The target is a nuclease inhibitor from Deinococcus, or possibly one domain of it.

Target sequence: MTPPPPIGIQPAPDDLARFAEAAGVTPLTLDLTRVDGRAELMSALARDLRLPAYFGRNWDALYDLLTDPDATPPAALHLLGWPDFQARHPQLAQALHDTLTDAQTSNAETGRALWVLA

Starting nanobody, numbered sequentially along the chain: EVQLVESGGRLVRTGGSLRLSCAASGDIFSIIYMGWFRQAPGKEREVVAEIDWSSGSTWHADFVKGRFTISRDNAKNTVYLQMNSLKPEDTAVYYCAALTSKNKKGDYNHWGQGTQVTVSS

The two are predicted to dock like this:
């Protein structure tokens, strides 16, 4: 039995696909390197996490989808460019971090893995 | 506390234009983002356009791209939605909204009363 993911952001592995295969989860990369605002962040989330077309583009909607097994798979989510994004947009970074960690906590209660890697 | 007052909604013909205004007052220095949302009868409220208050960067939903433009007047603490090439499917109550630094969750937390836009054929 694979240990549950730690809550919070963990160091990204050198090979995300290999890590995800070993953990039995879907590898996803959220590309934050070109994100420069809330609207762009919501668009990047929709695209890179392959969220359904009905995604409401708010944090509660993101949480609901990340904790819904019919909407999203168990995943290893790599936050590409996280330190620079955090410096450029600290309030957005905090909201994203809090939403992801809340989703991790809820998924752990139902045996669903969500790794957050940066 | 931030108070938002929309104005400008009315009946217009298909293909027409309309400019909505939203005046912000109160704790305006806490505002991070302003946006326009709309809700048609029996539908969920949806984001139309957003503006980053500090940078002035804007975003528009695909269904209004090229037709609607959000802008602001910093001296009046007012955001606008210029609506061109209006279609009957644009008929909705339009809401102005603000996201302030005091919102722990980071979602829009102040809303105006709404202004009705009706587009006739």
């Amino acid at each position: 039995m694979t240990p549950p993911p730690p809550i919070g952001i963990q160091p990204a592995p050198d090979d995300l696909a290999r890590f995800a295969e070993a953990a039995g989860v879907t590898p996803l990369t959220l590309d934050l390197t070109r994100v420069d605002g809330r609207a762009e962040l919501m668009s990047a989330l929709a695209r890179d996490l392959r969220l359904p077309a009905y995604f409401g583009r708010n944090w509660d909607a993101l949480y609901d989808l990340l904790t819904d097994p019919d909407a999203t798979p168990p995943a290893a989510l790599h936050l590409l460019g996280w330190p620079d994004f955090q410096a450029r947009h600290p309030q957005l970074a905090q909201a994203l971090h809090d939403t992801l960690t809340d989703a991790q906590t809820s998924n752990a209660e139902t045996g669903r893995a969500l790794w957050v890697l940066a | 506390e931030v108070q938002l007052v929309e104005s400008g909604g009315r009946l217009v013909r298909t293909g027409g234009s309309l400019r909505l205004s939203c005046a912000a007052s109160g704790d305006i220095f806490s505002i991070i983002y302003m946006g326009w949302f709309r809700q048609a009868p029996g539908k969920e409220r949806e984001v139309v356009a957003e503006i980053d208050w500090s940078s002035g960067s804007t975003w528009h939903a695909d269904f209004v791209k090229g037709r609607f433009t959000i802008s602001r007047d910093n001296a009046k603490n007012t955001v606008y939605l210029q609506m061109n090439s209006l279609k009957p499917e644009d008929t909705a109550v339009y809401y102005c909204a603000a996201l302030t630094s005091k919102n722990k969750k980071g979602d829009y937390n102040h809303w105006g009363q709404g202004t009705q836009v009706t587009v006739s054929s």

All structures and binding outcomes here are computed predictions, with no experimental measurement behind them.

## Variant 1: Y33->K

Binder Y33, in CDR1, rests against target R38 and hydrogen-bonds to its backbone. Built from the starting design, the Y33->K variant is predicted to be the weaker binder. It has no reliable pose, perhaps because lysine brings a positive charge next to the arginine. The starting design remains the parent sequence.

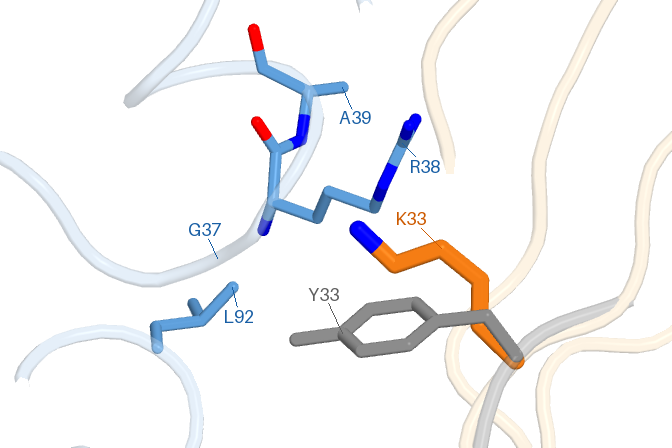
Y33->K overlaid on the parent pose near target G37, R38, A39 and L92, with the old side chain gray, the new one orange and target residues blue. Dashes in these pictures mark polar contacts in a single prediction; the text counts only contacts that most of the models share.

## Variant 2: Y33->N

The same tyrosine beside target R38 becomes a small, neutral asparagine. Per the model, binding moves sharply upward. N33 still touches R38, and binder D52 now reaches target G37 and the backbone of R38 and A39, although binder W59 and L99 lose some packing. The shorter side chain probably lets CDR2 settle closer. Y33->N enters the parent sequence.

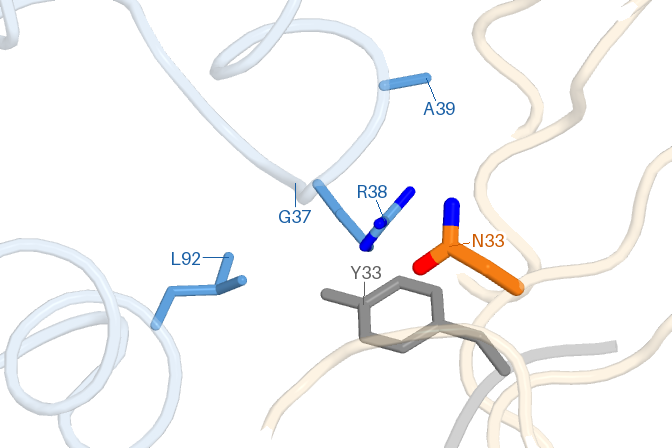
Y33->N with target G37, R38, A39 and L92.

## Variant 3: K105->R + G106->D

In CDR3, K105 forms a salt bridge with target D60, and the G106 backbone hydrogen-bonds to target R38 and W59. Once both mutations are made, the predicted interaction is badly undermined. No dependable pose emerges. Arginine keeps the charge, so crowding by aspartate is the likelier cause, though neither mutation is tested alone.

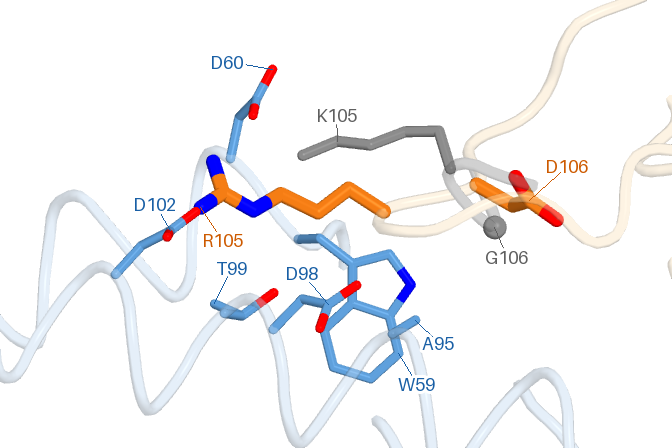
K105->R + G106->D overlaid on the parent pose near target W59, D60 and A95.

## Variant 4: N33->M + S101->M

Binder N33 lies against target R38, and the backbone of S101, in CDR3, hydrogen-bonds to target Q91. The computed effect of two methionines on binding is strongly unfavorable. M33 still meets R38, but M101 has no stable partner. Binder D52 loses its G37 contact and A39 hydrogen bond, and binder V47 leaves target R57. Renewed bulk at 33 may push CDR2 away.

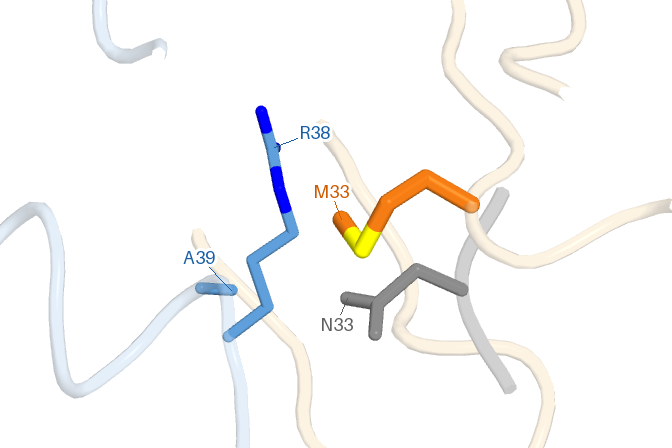
N33->M with target R38 and A39.

## Variant 5: K105->N + D107->E

Binder K105 pairs with target D60. Nearby D107 forms a salt bridge with target R38, contacts N58 and W59, and hydrogen-bonds to the W59 backbone. Built from the parent sequence, this variant is a much weaker binder in the model. E107 keeps those interactions, while N105 only grazes target W59 and A95. Losing the D60 salt bridge is a plausible cause, though the longer acid may also fit less well.

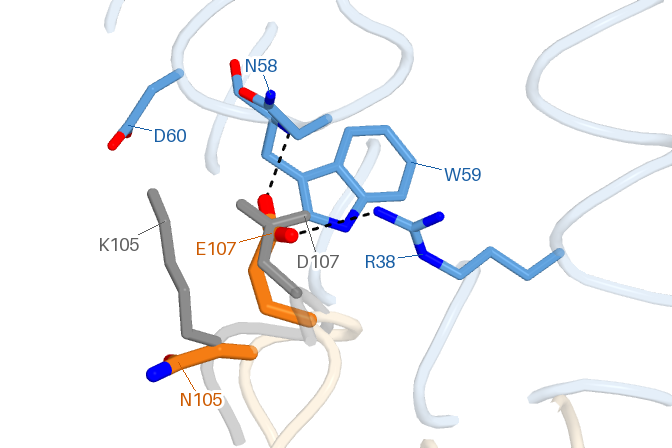
K105->N + D107->E with target R38, N58, W59 and D60.

## Variant 6: K105->G + G106->H

These mutations replace the lysine facing target D60 and the glycine bonded to target R38 and W59. Modelled binding moves downward relative to the parent sequence. The G105 backbone takes up a hydrogen bond to target W59, which H106 only brushes. The loop seems to rearrange without making up for the lost salt bridge and glycine contacts.

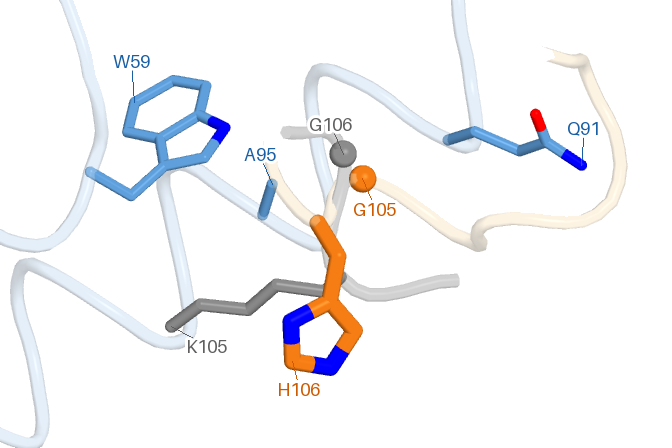
K105->G + G106->H near target W59, Q91 and A95, with the parent overlaid on the new pose.

## Variant 7: S101->M + D107->S

Binder S101 bonds to target Q91 through its backbone, while D107 engages target R38, N58 and W59. With both replaced, the computed interaction is severely weakened. The model cannot place the binder with confidence. Serine cannot form the salt bridge to R38, a likely cost, but M101 may contribute too.

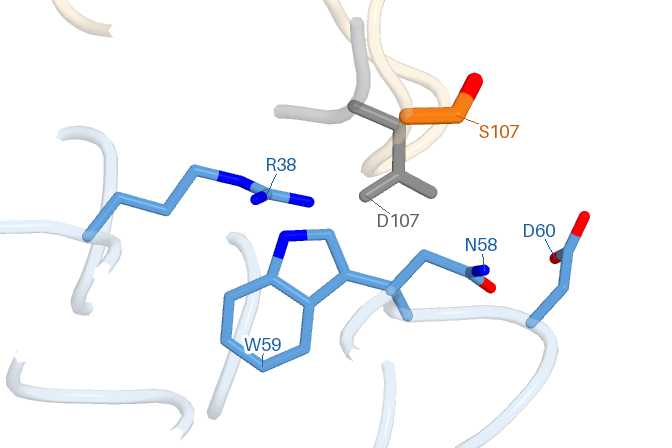
D107->S overlaid on the parent pose near target R38, N58, W59 and D60.

## Variant 8: S30->R + N109->D

Neither S30 in CDR1 nor N109 in CDR3 has a lasting contact with the target. The predicted effect of this pair on binding is strongly unfavorable. The new residues find no partners either, yet hydrogen bonds disappear between binder D52 and target E40, and between binder S101 and target Q91. Direct contacts do not explain the result; altered loop shape is one possibility.

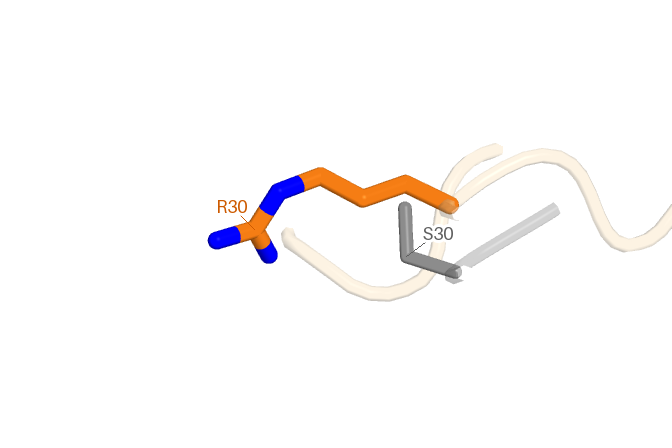
S30->R, with no target residue near enough to draw.

## Variant 9: D52->K + G106->D

D52, in CDR2, hydrogen-bonds to the backbone of target R38, A39 and E40, and binder G106 bonds to target R38 and W59. The resulting variant is predicted to bind far more weakly than the parent sequence. Its pose is uncertain. Aspartate probably caps the start of a target helix by accepting hydrogen bonds from exposed backbone NH groups, which lysine cannot do. D106 may add crowding.

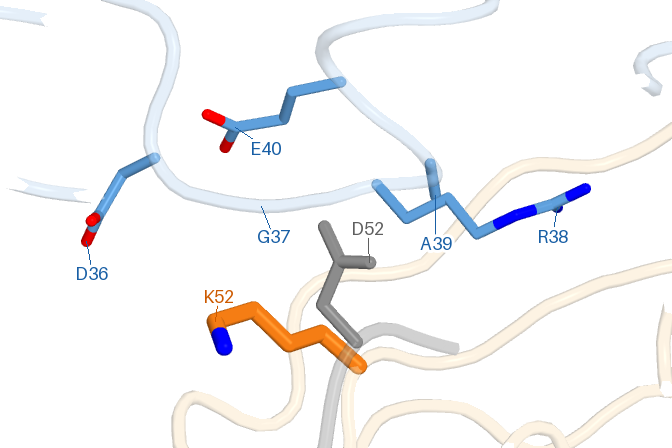
D52->K overlaid on the parent pose near target D36 through E40.

## Variant 10: L99->W + G106->P

In CDR3, L99 lightly touches target R38, and G106 makes backbone hydrogen bonds to target R38 and W59. Per the model, binding drops steeply. Yet W99 packs against target R38 and L92, P106 keeps the bonds while contacting target W59, L92 and A95, and binder S55 bonds to target D36. These added contacts do not explain the drop, which might reflect loop strain.

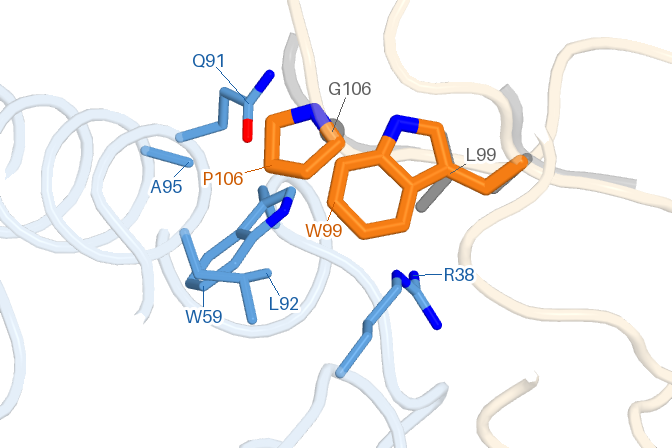
L99->W + G106->P with target R38, W59, Q91, L92 and A95.

## Variant 11: I32->Q + W53->I

I32 in CDR1 and W53 in CDR2 both lack a steady target partner. Once the mutations are made, the predicted interaction is strengthened. Q32 hydrogen-bonds to target Q91, while I53 stays out of contact. Binder L99 settles against target R38, and D52 loses its bond to target E40. The new polar contact may explain the gain, but its share is not isolated. Both mutations are carried forward.

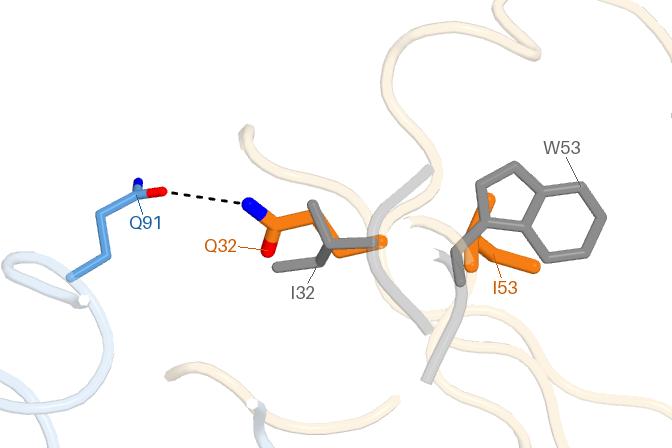
I32->Q + W53->I with target Q91.

## Variant 12: S55->G + N103->S

S55 in CDR2 skims target D36, and N103 in CDR3 makes no persistent contact. The computed effect on binding is favorable. Neither new residue holds the target, but binder D52 regains its bond to the target E40 backbone, while binder Y108 eases off target R38. The benefit looks indirect, possibly from glycine relaxing the CDR2 turn. Both mutations join the parent sequence.

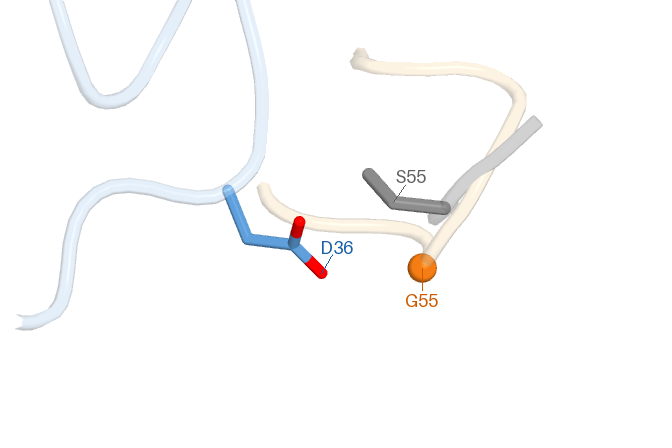
S55->G with target D36.

## Variant 13: E50->K + Y108->L

E50, in CDR2, forms salt bridges with target R38 and R57, whereas Y108, in CDR3, only just reaches R38. Built from the updated parent sequence, this variant is predicted to be a far weaker binder. No trustworthy pose results. Reversing the charge beside two arginines probably turns attraction into repulsion.

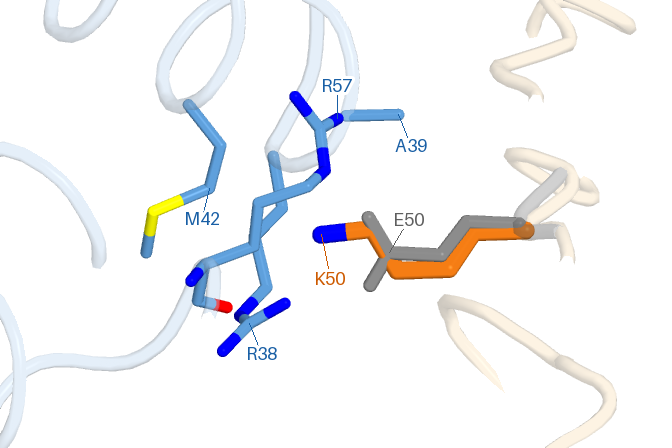
E50->K overlaid on the parent pose near target R38, A39, M42 and R57.

## Variant 14: W59->Y + D107->L

The binder's own W59, in CDR2, leans on target R57, and binder D107 holds target R38, N58 and W59. Modelled binding falls far below that of the parent sequence. The pose is unresolved. Leucine can supply neither the salt bridge nor the side-chain hydrogen bond of aspartate, which likely matters more than the aromatic swap.

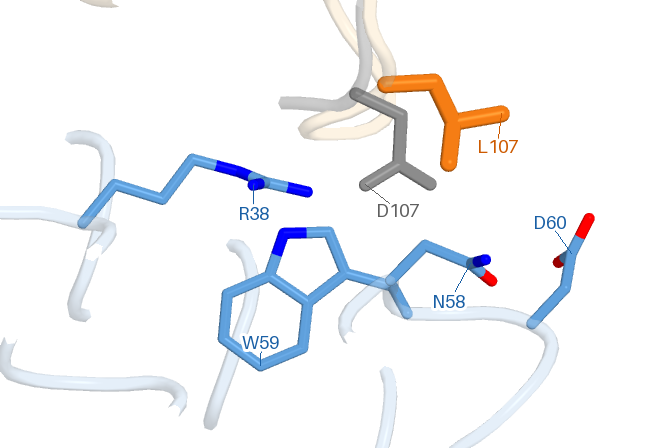
D107->L overlaid on the parent pose near target R38, N58, W59 and D60.

## Variant 15: Q32->R + N33->Y

In CDR1, Q32 hydrogen-bonds to target Q91 and N33 sits against target R38. With these mutations in place, the predicted interaction is greatly undermined. R32 and Y33 keep those contacts, but binder D52 loses target G37 and its bonds to the R38 and A39 backbone. This reverses the gains of variant 2, suggesting again that bulk at 33 displaces D52, although R32 may share the blame.

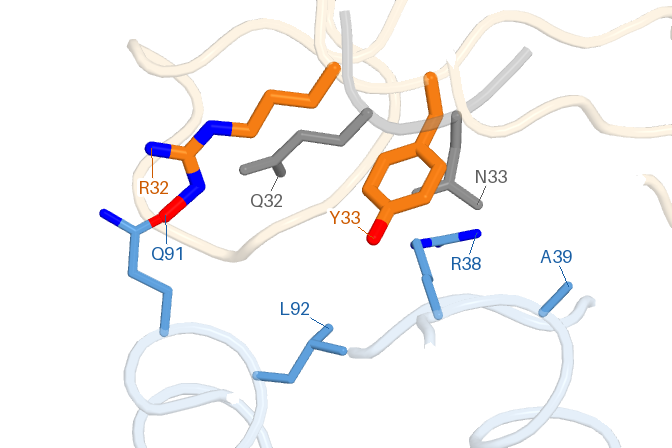
Q32->R + N33->Y with target R38, A39, Q91 and L92.

## Variant 16: K105->H + D107->V

Binder K105 and D107 provide the CDR3 salt bridges to target D60 and R38, respectively. The predicted effect of replacing them is highly unfavorable to binding. The model settles on no clear pose. Histidine is mostly neutral and valine is nonpolar, so both charge pairs are presumably lost.

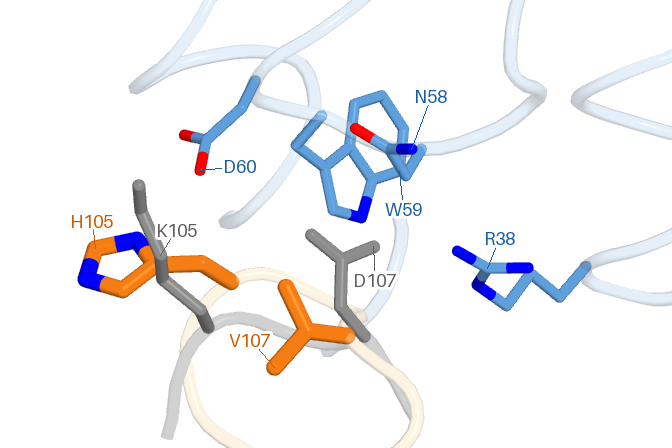
K105->H + D107->V overlaid on the parent pose near target R38, N58, W59 and D60.

## Variant 17: D52->L

Binder D52 nestles against target G37 and A39 and bonds to the backbone from R38 to E40. The D52->L variant is computed to be much the weaker binder. It has no convincing pose. This single mutation isolates the position: leucine is similar in shape but its side chain accepts no hydrogen bonds, which supports a helix-capping role for aspartate.

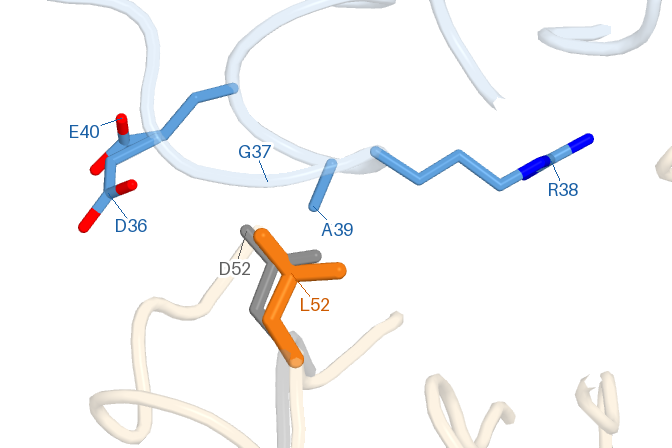
D52->L overlaid on the parent pose near target D36 through E40.

## Variant 18: L99->G + S101->I

In CDR3, L99 rests on target R38 and S101 now only grazes target Q91. Per the model, binding moves downward. G99 loses contact, while the I101 backbone bonds to Q91 and binder Y108 returns to R38. Hydrogen bonds from binder Q32 to target Q91 and from binder G106 to target W59 disappear. Removing leucine and adding a branched neighbor may shift the loop.

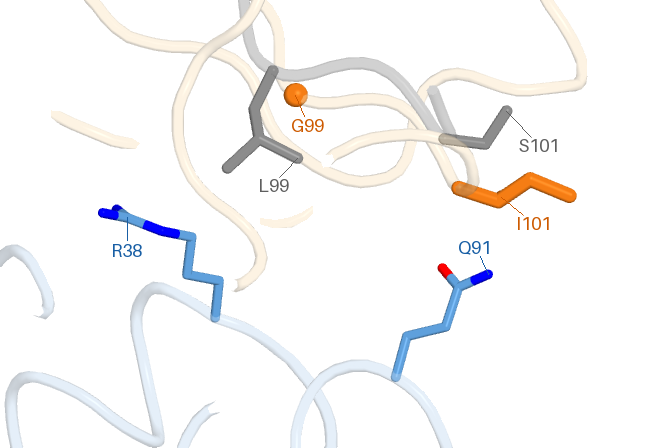
L99->G + S101->I with target R38 and Q91.

## Final design

The best design is variant 12, carrying I32->Q + Y33->N + W53->I + S55->G + N103->S. It is predicted to bind far better than the starting nanobody, and its interface is modelled with confidence.

Final sequence: EVQLVESGGRLVRTGGSLRLSCAASGDIFSIQNMGWFRQAPGKEREVVAEIDISGGSTWHADFVKGRFTISRDNAKNTVYLQMNSLKPEDTAVYYCAALTSKSKKGDYNHWGQGTQVTVSS

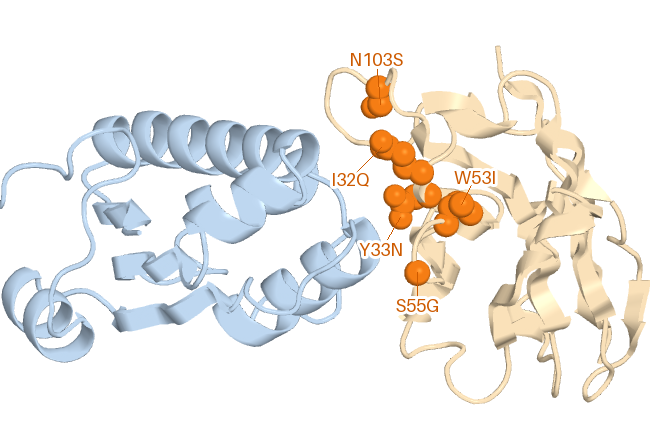
The whole final complex, with the target pale blue, the binder pale orange and side chains that differ from the start as orange spheres.

## What the target wants

The predictions favor a binder organized around target R38, with acids at binder positions 50 and 107 pairing with its charge, and N33 and L99 packed alongside. E50 also pairs with target R57, which binder W59 rests against. Aspartate at 52 suits the target backbone from R38 to E40 despite the nearby negative charge of E40, and a small, neutral asparagine at 33 appears to give it room.

In CDR3, the model prefers lysine at 105 opposite target D60, followed by glycine and aspartate against target W59. At the edge, binder Q32 hydrogen-bonds to target Q91, and the unmutated S57 to target E40. Q32, I53, G55 and S103 arrive in pairs, so their separate value is unknown.

The predictions argue against lysine near target R38, bulky residues at 33, loss of the acids at 50, 52 or 107, and changes to the K105, G106 and D107 segment, although most of this evidence comes from double mutations. Extra hydrophobic contact is no guarantee of better predicted binding, and even positions away from the target can matter.